Client: The target is a periplasmic fimbrial chaperone from Salmonella enterica, possibly just one domain of it.

Target sequence: MDKTHPWQTKLTLTYQSDGVIFDNPTPFYLVISNAGSKENETASGFKNLLIAPREKVTSPIKGASLGSSPVVGYVDDYGGHRLLVFTCSGNTCKVNEEKTRDAEKKANK

Starting minibinder, 72 residues: SKSELEKAKKYFRFFVRLYKTDPKLYKKKVKELKEIIKKEENPIFRSLLGIVYYFVSQNKDFKEFEEILSNQ

This is the structural model for those sequences.
Amino acid sequence: MDKTHPWQTKLTLTYQSDGVIFDNPTPFYLVISNAGSKENETASGFKNLLIAPREKVTSPIKGASLGSSPVVGYVDDYGGHRLLVFTCSGNTCKVNEEKTRDAEKKANK
Amino acid sequence: SKSELEKAKKYFRFFVRLYKTDPKLYKKKVKELKEIIKKEENPIFRSLLGIVYYFVSQNKDFKEFEEILSNQ
């Protein structure tokens, strides 16, 4: 696996009126261990998610609690905790790889 | 796949039980799990073992992980 471009970067978020959809388009199980509007913040009501291959899970958290640049924690292939930084367009959010690299450099210090 | 998930659940249950009965052996077995993960060739099973390792290595919230696994 390429640790500089992990498959978990394919995770997407969709904000809805009743929660936030975490969409795992990959063939792997994915654990989401945190979600917030910035690093080291946890949205009220968030609980760990396990998302089966090619499935999606709706968390009952508010999109407003995540904002336009959410930060998500996930469990990597070797059991470590890593981060994903998203950029949102409308109600759909995708991983921003440059911001993710920057956030992980800070977290690893 | 579901087969790899059931194997990973067995690993988790083993660690939960061991944490309660033999904490020294628990710590040893957690370290051994990390080495098992490094050698595992099936990438789906390796990733599931990584998830088990994440929860057992931090002694965090076994109940939450049990609930998440039960819903799969």
């Amino acid at each position: 696996m390429d640790k500089t471009h992990p498959w978990q970067t394919k995770l997407t978020l969709t904000y809805q009126s009743d929660g936030v959809i975490f969409d795992n388009p990959t063939p792997f199980y994915l654990v989401i261990s945190n979600a917030g509007s910035k690093e080291n913040e946890t949205a009220s009501g968030f609980k760990n998610l396990l998302i089966a291959p090619r499935e999606k899970v709706t968390s009952p958290i508010k999109g407003a609690s995540l904002g336009s640049s959410p930060v998500v924690g996930y469990v990597d292939d070797y059991g470590g905790h890593r981060l994903l930084v998203f950029t949102c367009s409308g109600n759909t959010c995708k991983v921003n790889e440059e911001k993710t690299r920057d956030a992980e450099k800070k977290a690893n210090k | 796949s579901k087969s790899e998930l059931e194997k990973a659940k067995k690993y988790f249950r083993f660690f939960v039980r061991l944490y309660k009965t033999d904490p020294k052996l628990y710590k040893k077995k957690v370290k051994e799990l990390k080495e098992i993960i490094k050698k595992e060739e099936n990438p789906i099973f390796r990733s599931l073992l990584g998830i088990v390792y994440y929860f057992v290595s931090q002694n965090k919230d076994f109940k939450e992980f049990e609930e998440i696994l039960s819903n799969q």

What is the site like?

Consultant: It combines target strand residues, including V31, L50 and V75, with loops carrying F28, Y29, N48, D77 and Y78. The binder meets it mainly through helix 3. All structures and binding effects here, however believable, are computed rather than measured. Each mutant is compared with the parent sequence, meaning the best design so far.

Client: What do L48Y and Q72F do?

Consultant: Binder L48, in helix 3, rests on target Y29, while terminal Q72 touches target L50 and hydrogen-bonds to its backbone. The modelled interface deteriorates sharply. Both new rings meet Y29, but the hydrogen bond disappears, as do several helix 3 contacts. The added bulk may displace that helix.

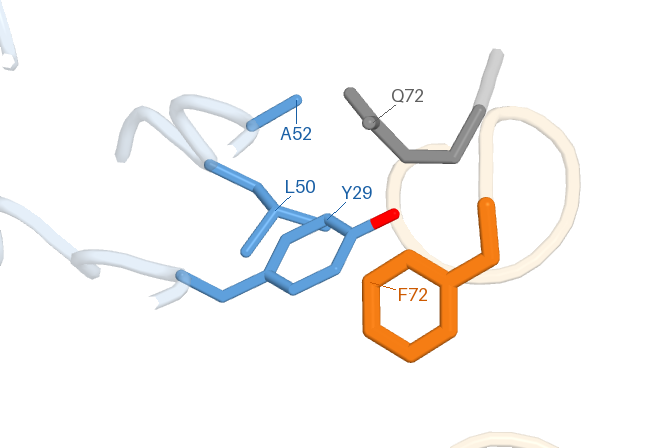
Q72F near target Y29, L50 and A52, with the old side chain gray, the new one orange and target residues blue. The close-ups each come from a single predicted structure, whose polar contacts are dashed; the text counts only contacts that most of the models share.

Client: And I37K with S47A?

Consultant: Binder I37, in helix 2, lies against target Y78; S47, in helix 3, grazes target W7, F28, Y29 and D77. Predicted affinity is much lower. K37 keeps touching Y78 and hydrogen-bonds to its backbone, but A47 offers little, and binder R46 and I51 lose Y78 and Y29, respectively. The new bond apparently cannot repay the lost packing.

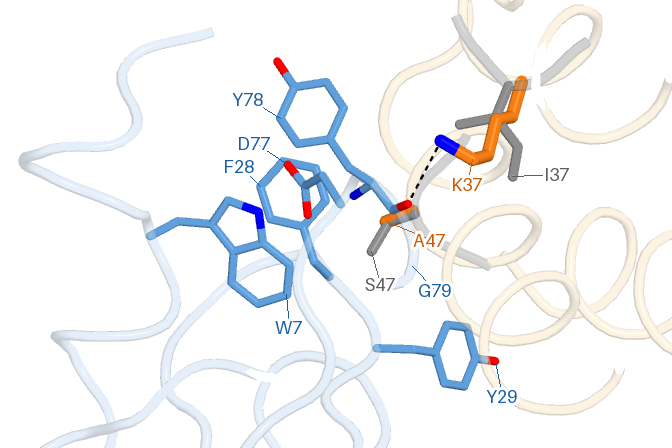
I37K and S47A with target W7, F28, Y29, D77 and Y78.

Client: What about G50H?

Consultant: Binder G50, in helix 3, only brushes target V75, D77, Y78 and G79. The modelled interaction gets far weaker. Histidine presses on D77 through G79 and hydrogen-bonds to the D77 backbone, while binder I37, R46 and Y53 lose their hold on that stretch. It probably wedges the surfaces apart.

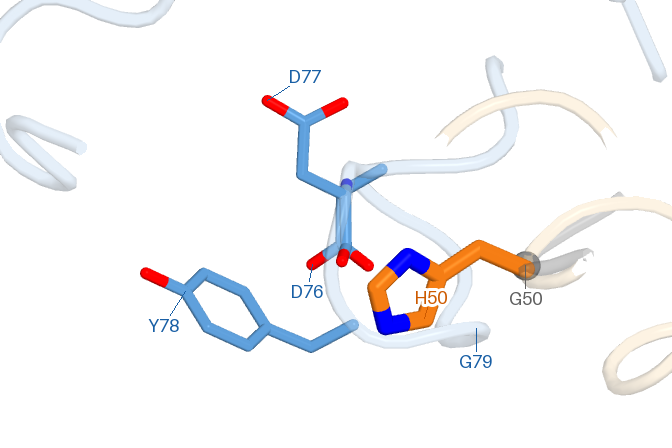
G50H beside target D76 through G79.

Client: How do Y53H and E64N fare?

Consultant: Binder Y53, in helix 3, covers target G79, and E64, in helix 4, touches target N48. This mutant is markedly inferior by the score. H53 has no stable target contact and N64 hardly reaches N48, so both replacements may be too short.

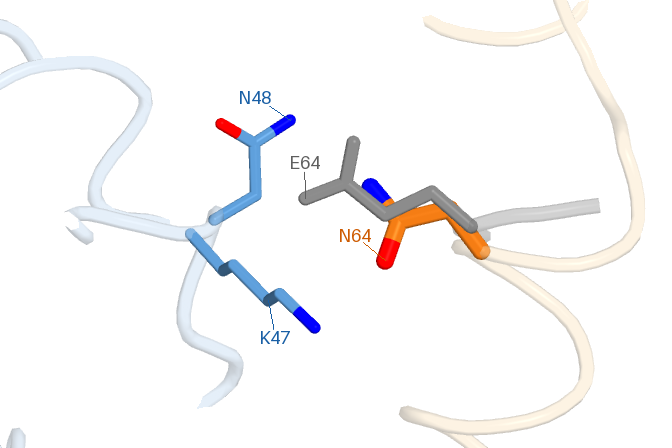
E64N near target K47 and N48.

Client: What happens with P43R and S47I?

Consultant: Binder P43, early in helix 3, sits on target F28, while S47 merely skims the surrounding patch. The modelled interface improves, and this becomes the parent sequence. R43 keeps the F28 contact and I47 nestles against target W7, F28 and D77, although binder I51 loses target V75 and binder Y54 loses target H81. Filling space beside the aromatic rings plausibly helps, but neither edit is tested alone.

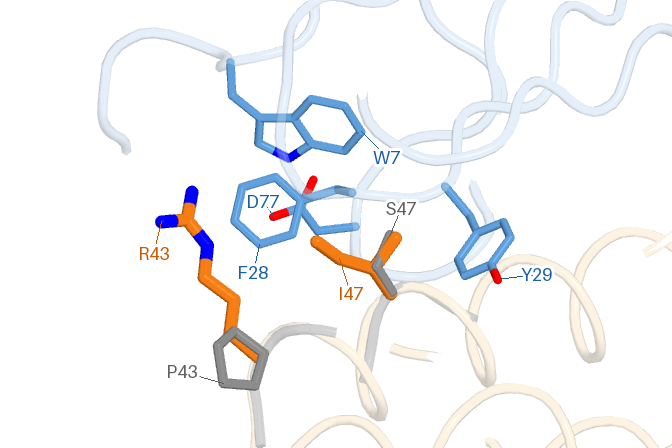
S47I and P43R with target W7, F28, Y29 and D77.

Client: What does I51N change?

Consultant: Binder I51, in helix 3, contacts target Y29 and V31. The edit is predicted to be deleterious. Asparagine retains only V31, though binder Y54 regains target H81. A polar amide likely suits this hydrophobic patch poorly.

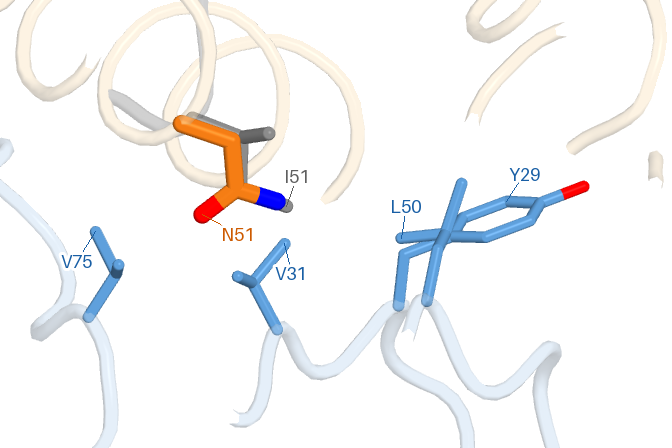
I51N among target Y29, V31, L50 and V75.

Client: And L5F?

Consultant: Binder L5, in helix 1, leans on target Y29. Predicted affinity is about the same, so the parent sequence keeps leucine. Phenylalanine reaches target L50 as well as Y29, which suggests spare room but little reward for filling it.

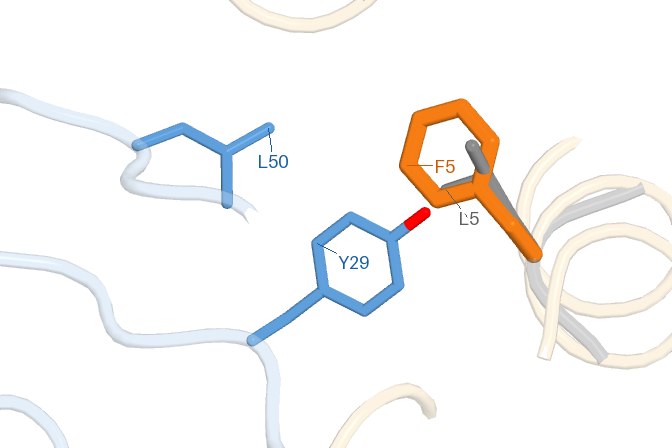
L5F beside target Y29 and L50.

Client: How about R43L?

Consultant: Binder R43 lies against target F28. With leucine, the modelled interaction gets weaker. L43 touches target W7 and F28, and binder R46 gains a salt bridge to target D77, but binder I51 and Y53 lose target Y29 and G79, respectively. Local gains may come at the expense of fit farther along the helix.

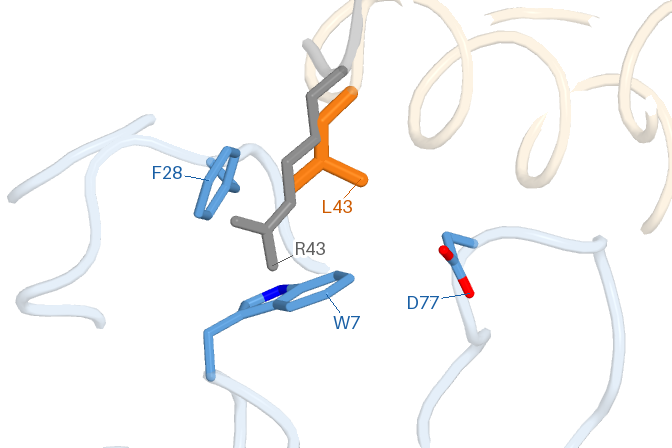
R43L near target W7, F28 and D77.

Client: What does G50L do?

Consultant: Binder G50 faces target V75 and D77 through G79, with minimal contact. The edit is predicted to be strongly deleterious. No reliable binding arrangement emerges, so new contacts cannot be assigned. As with histidine, lack of room is a likely cause.

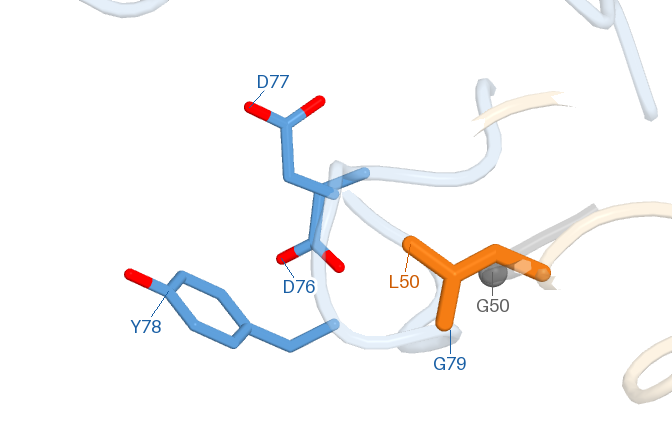
G50L with target D76 through G79.

Client: And L48I together with E64N?

Consultant: Binder L48 touches target Y29, and in this parent sequence E64 both contacts target N48 and hydrogen-bonds to its backbone. Predicted affinity is lower. I48 still meets Y29, whereas N64 loses the bond and almost all contact. That points toward position 64, though a cost from isoleucine cannot be excluded.

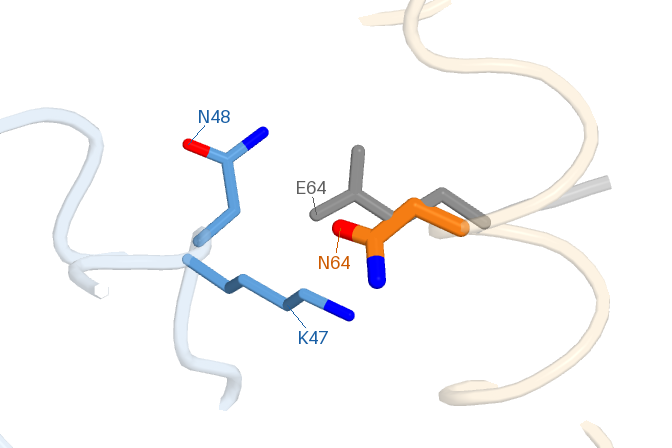
E64N alongside target K47 and N48.

Client: What about L5I with E64D?

Consultant: Binder L5 rests on target Y29, and E64 bonds to the target N48 backbone. The modelled interface deteriorates. I5 preserves its contact, but D64 scarcely meets N48. Aspartate keeps the charge on a shorter chain, so reach may matter, although the paired edit leaves this uncertain.

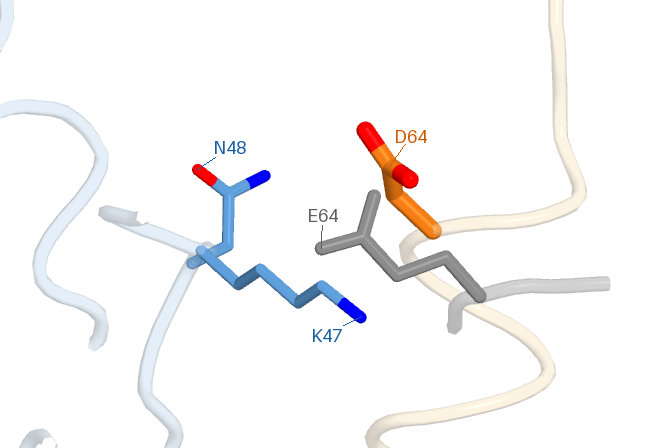
E64D near target K47 and N48.

Client: And E64L alone?

Consultant: Binder E64 supplies both packing and a hydrogen bond at target N48. The mutant is inferior by the score. Leucine maintains the packing, but its side chain cannot hydrogen-bond. Together with the shorter replacements, this suggests that glutamate's length and polar tip both count.

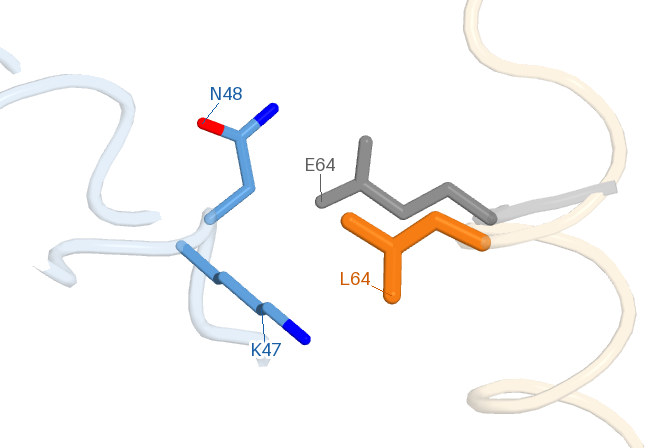
E64L beside target K47 and N48.

Client: What happens with S1Y?

Consultant: S1, at the binder's amino terminus, has only faint contact with target Y29. Predicted affinity is lower with tyrosine, even though the ring settles against target Y29 and P53. The contacts do not explain this result.

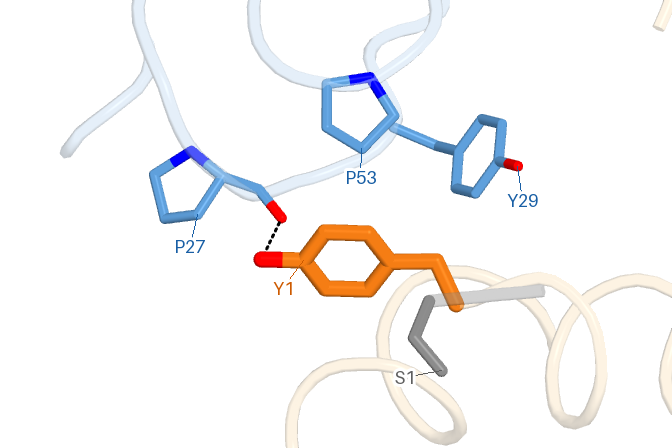
S1Y with target P27, Y29 and P53.

Client: How do R43Q and R46Y fare?

Consultant: These helix 3 arginines lie on target F28 and Y78, respectively. The modelled interaction gets much weaker, and the binder can no longer be placed with confidence. Losing long, positive side chains near target D77 might contribute, but the two effects cannot be separated.

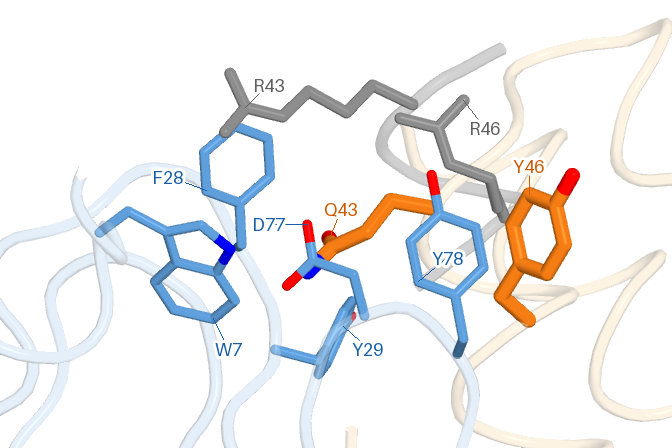
R43Q and R46Y, laid onto the parent sequence's pose, near target W7, F28, D77 and Y78.

Client: What about G50T with Y54F?

Consultant: Binder G50 lightly brushes target V75 and D77 through G79; Y54, a helical turn later, contacts target S33, V75 and G79. The modelled interface deteriorates greatly. T50 meets D77 and Y78, F54 keeps only V75, and binder I37 and Y53 lose Y78 and G79, respectively. This resembles the apparent crowding with G50H, though removing tyrosine's hydroxyl may also matter.

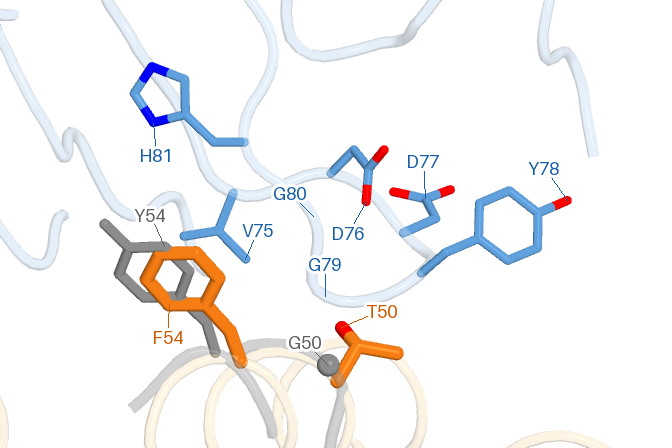
Y54F and G50T along target V75 through H81.

Client: What does Q72F do by itself?

Consultant: In this parent sequence, binder Q72 touches target L50 without a hydrogen bond. The edit is predicted to be roughly neutral and is not kept. Phenylalanine retains L50 and adds target Y29. That makes L48Y the likelier cause of the earlier pair's decline, although the parent sequence differs.

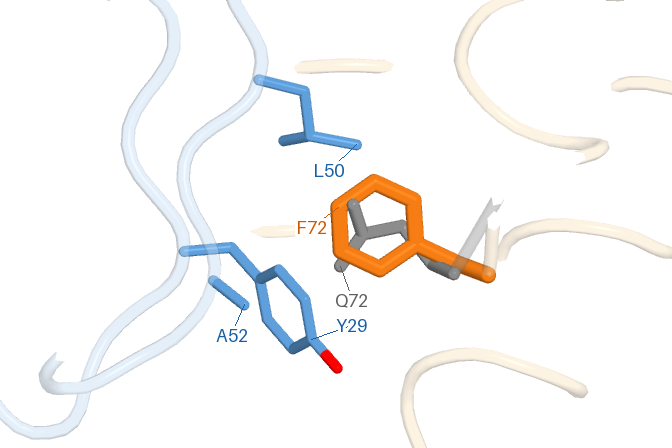
Q72F beside target Y29, L50 and A52.

Client: And I51K?

Consultant: Binder I51 sits against target Y29 and V31. This mutant is far inferior by the score. Lysine touches target V31 and V75 and hydrogen-bonds to the V75 backbone, but loses Y29, as asparagine does. Burying a charge among hydrophobic groups probably costs more than the bond returns.

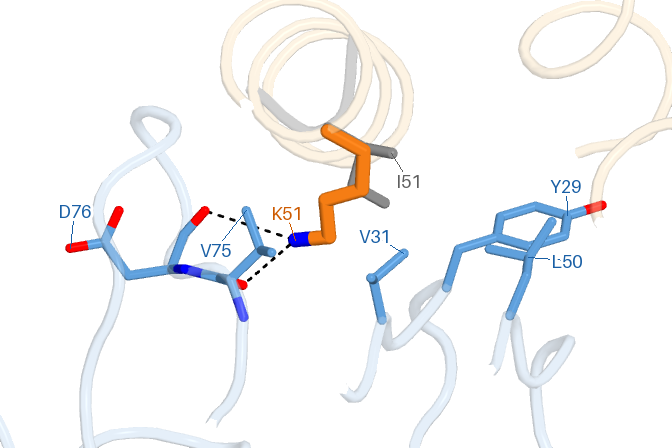
I51K among target Y29, V31, L50 and V75.

Client: How about S1Y with Y53Q?

Consultant: Binder S1 hardly meets target Y29, while Y53 covers target G79. Predicted affinity is far lower, with no dependable placement of the binder. S1Y alone costs less, so losing the Y53 ring probably adds to the damage. A flat ring can lie closely over a glycine's exposed backbone.

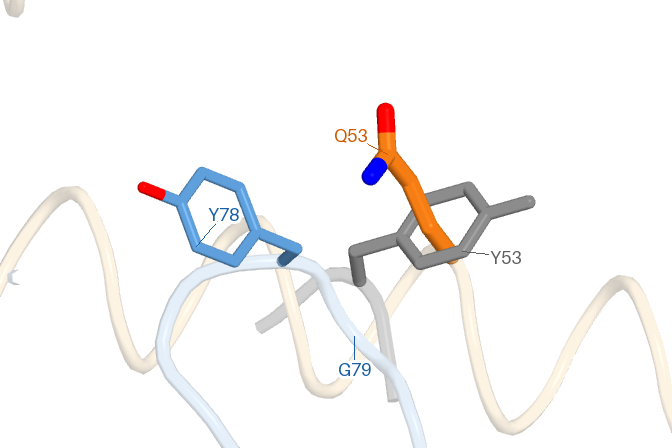
Y53Q near target Y78 and G79.

Client: What does I68M do?

Consultant: Binder I68, in helix 4, contacts target N48 and L50. The modelled interaction gets stronger, and the edit joins the parent sequence. Methionine keeps both contacts and adds target L49, probably because its longer, flexible chain follows the strand more closely.

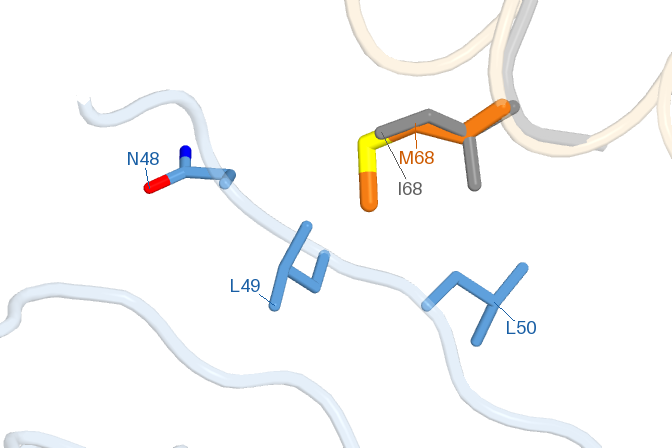
I68M against target N48, L49 and L50.

Client: Which design is best overall?

Consultant: The one carrying P43R, S47I and I68M. It is far superior to the start by the score, and its interface is predicted with confidence.

Final sequence: SKSELEKAKKYFRFFVRLYKTDPKLYKKKVKELKEIIKKEENRIFRILLGIVYYFVSQNKDFKEFEEMLSNQ

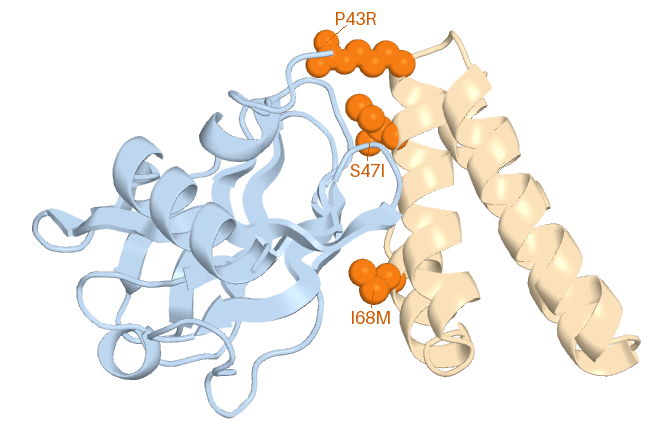
The final complex, with the target pale blue, the binder pale orange and side chains that differ from the start as orange spheres.

Client: What does this target want from a binder?

Consultant: The predictions favor a closely seated, largely hydrophobic face on helix 3. That means binder I47, together with R43, at the target's W7 and F28 patch, and aliphatic L48 and I51 against target Y29, with I51 also reaching target V31. They favor glycine at binder position 50, which seems to let I37 and R46 reach target Y78, and the tyrosines at 53 and 54 cover target G79. Several of these preferences rest on paired edits and are less certain.

On helix 4, they favor a long hydrogen-bonding side chain, E64, at target N48, and a flexible hydrophobic one, M68, along target N48 through L50.

They argue against bulk at binder position 50, polar or charged groups at 51, smaller polar replacements at 53, and shorter or nonpolar ones at 64. Extra aromatic contacts from binder positions 1, 5 and 72 bring no predicted gain, and a new hydrogen bond or salt bridge should always be weighed against the packing it disturbs.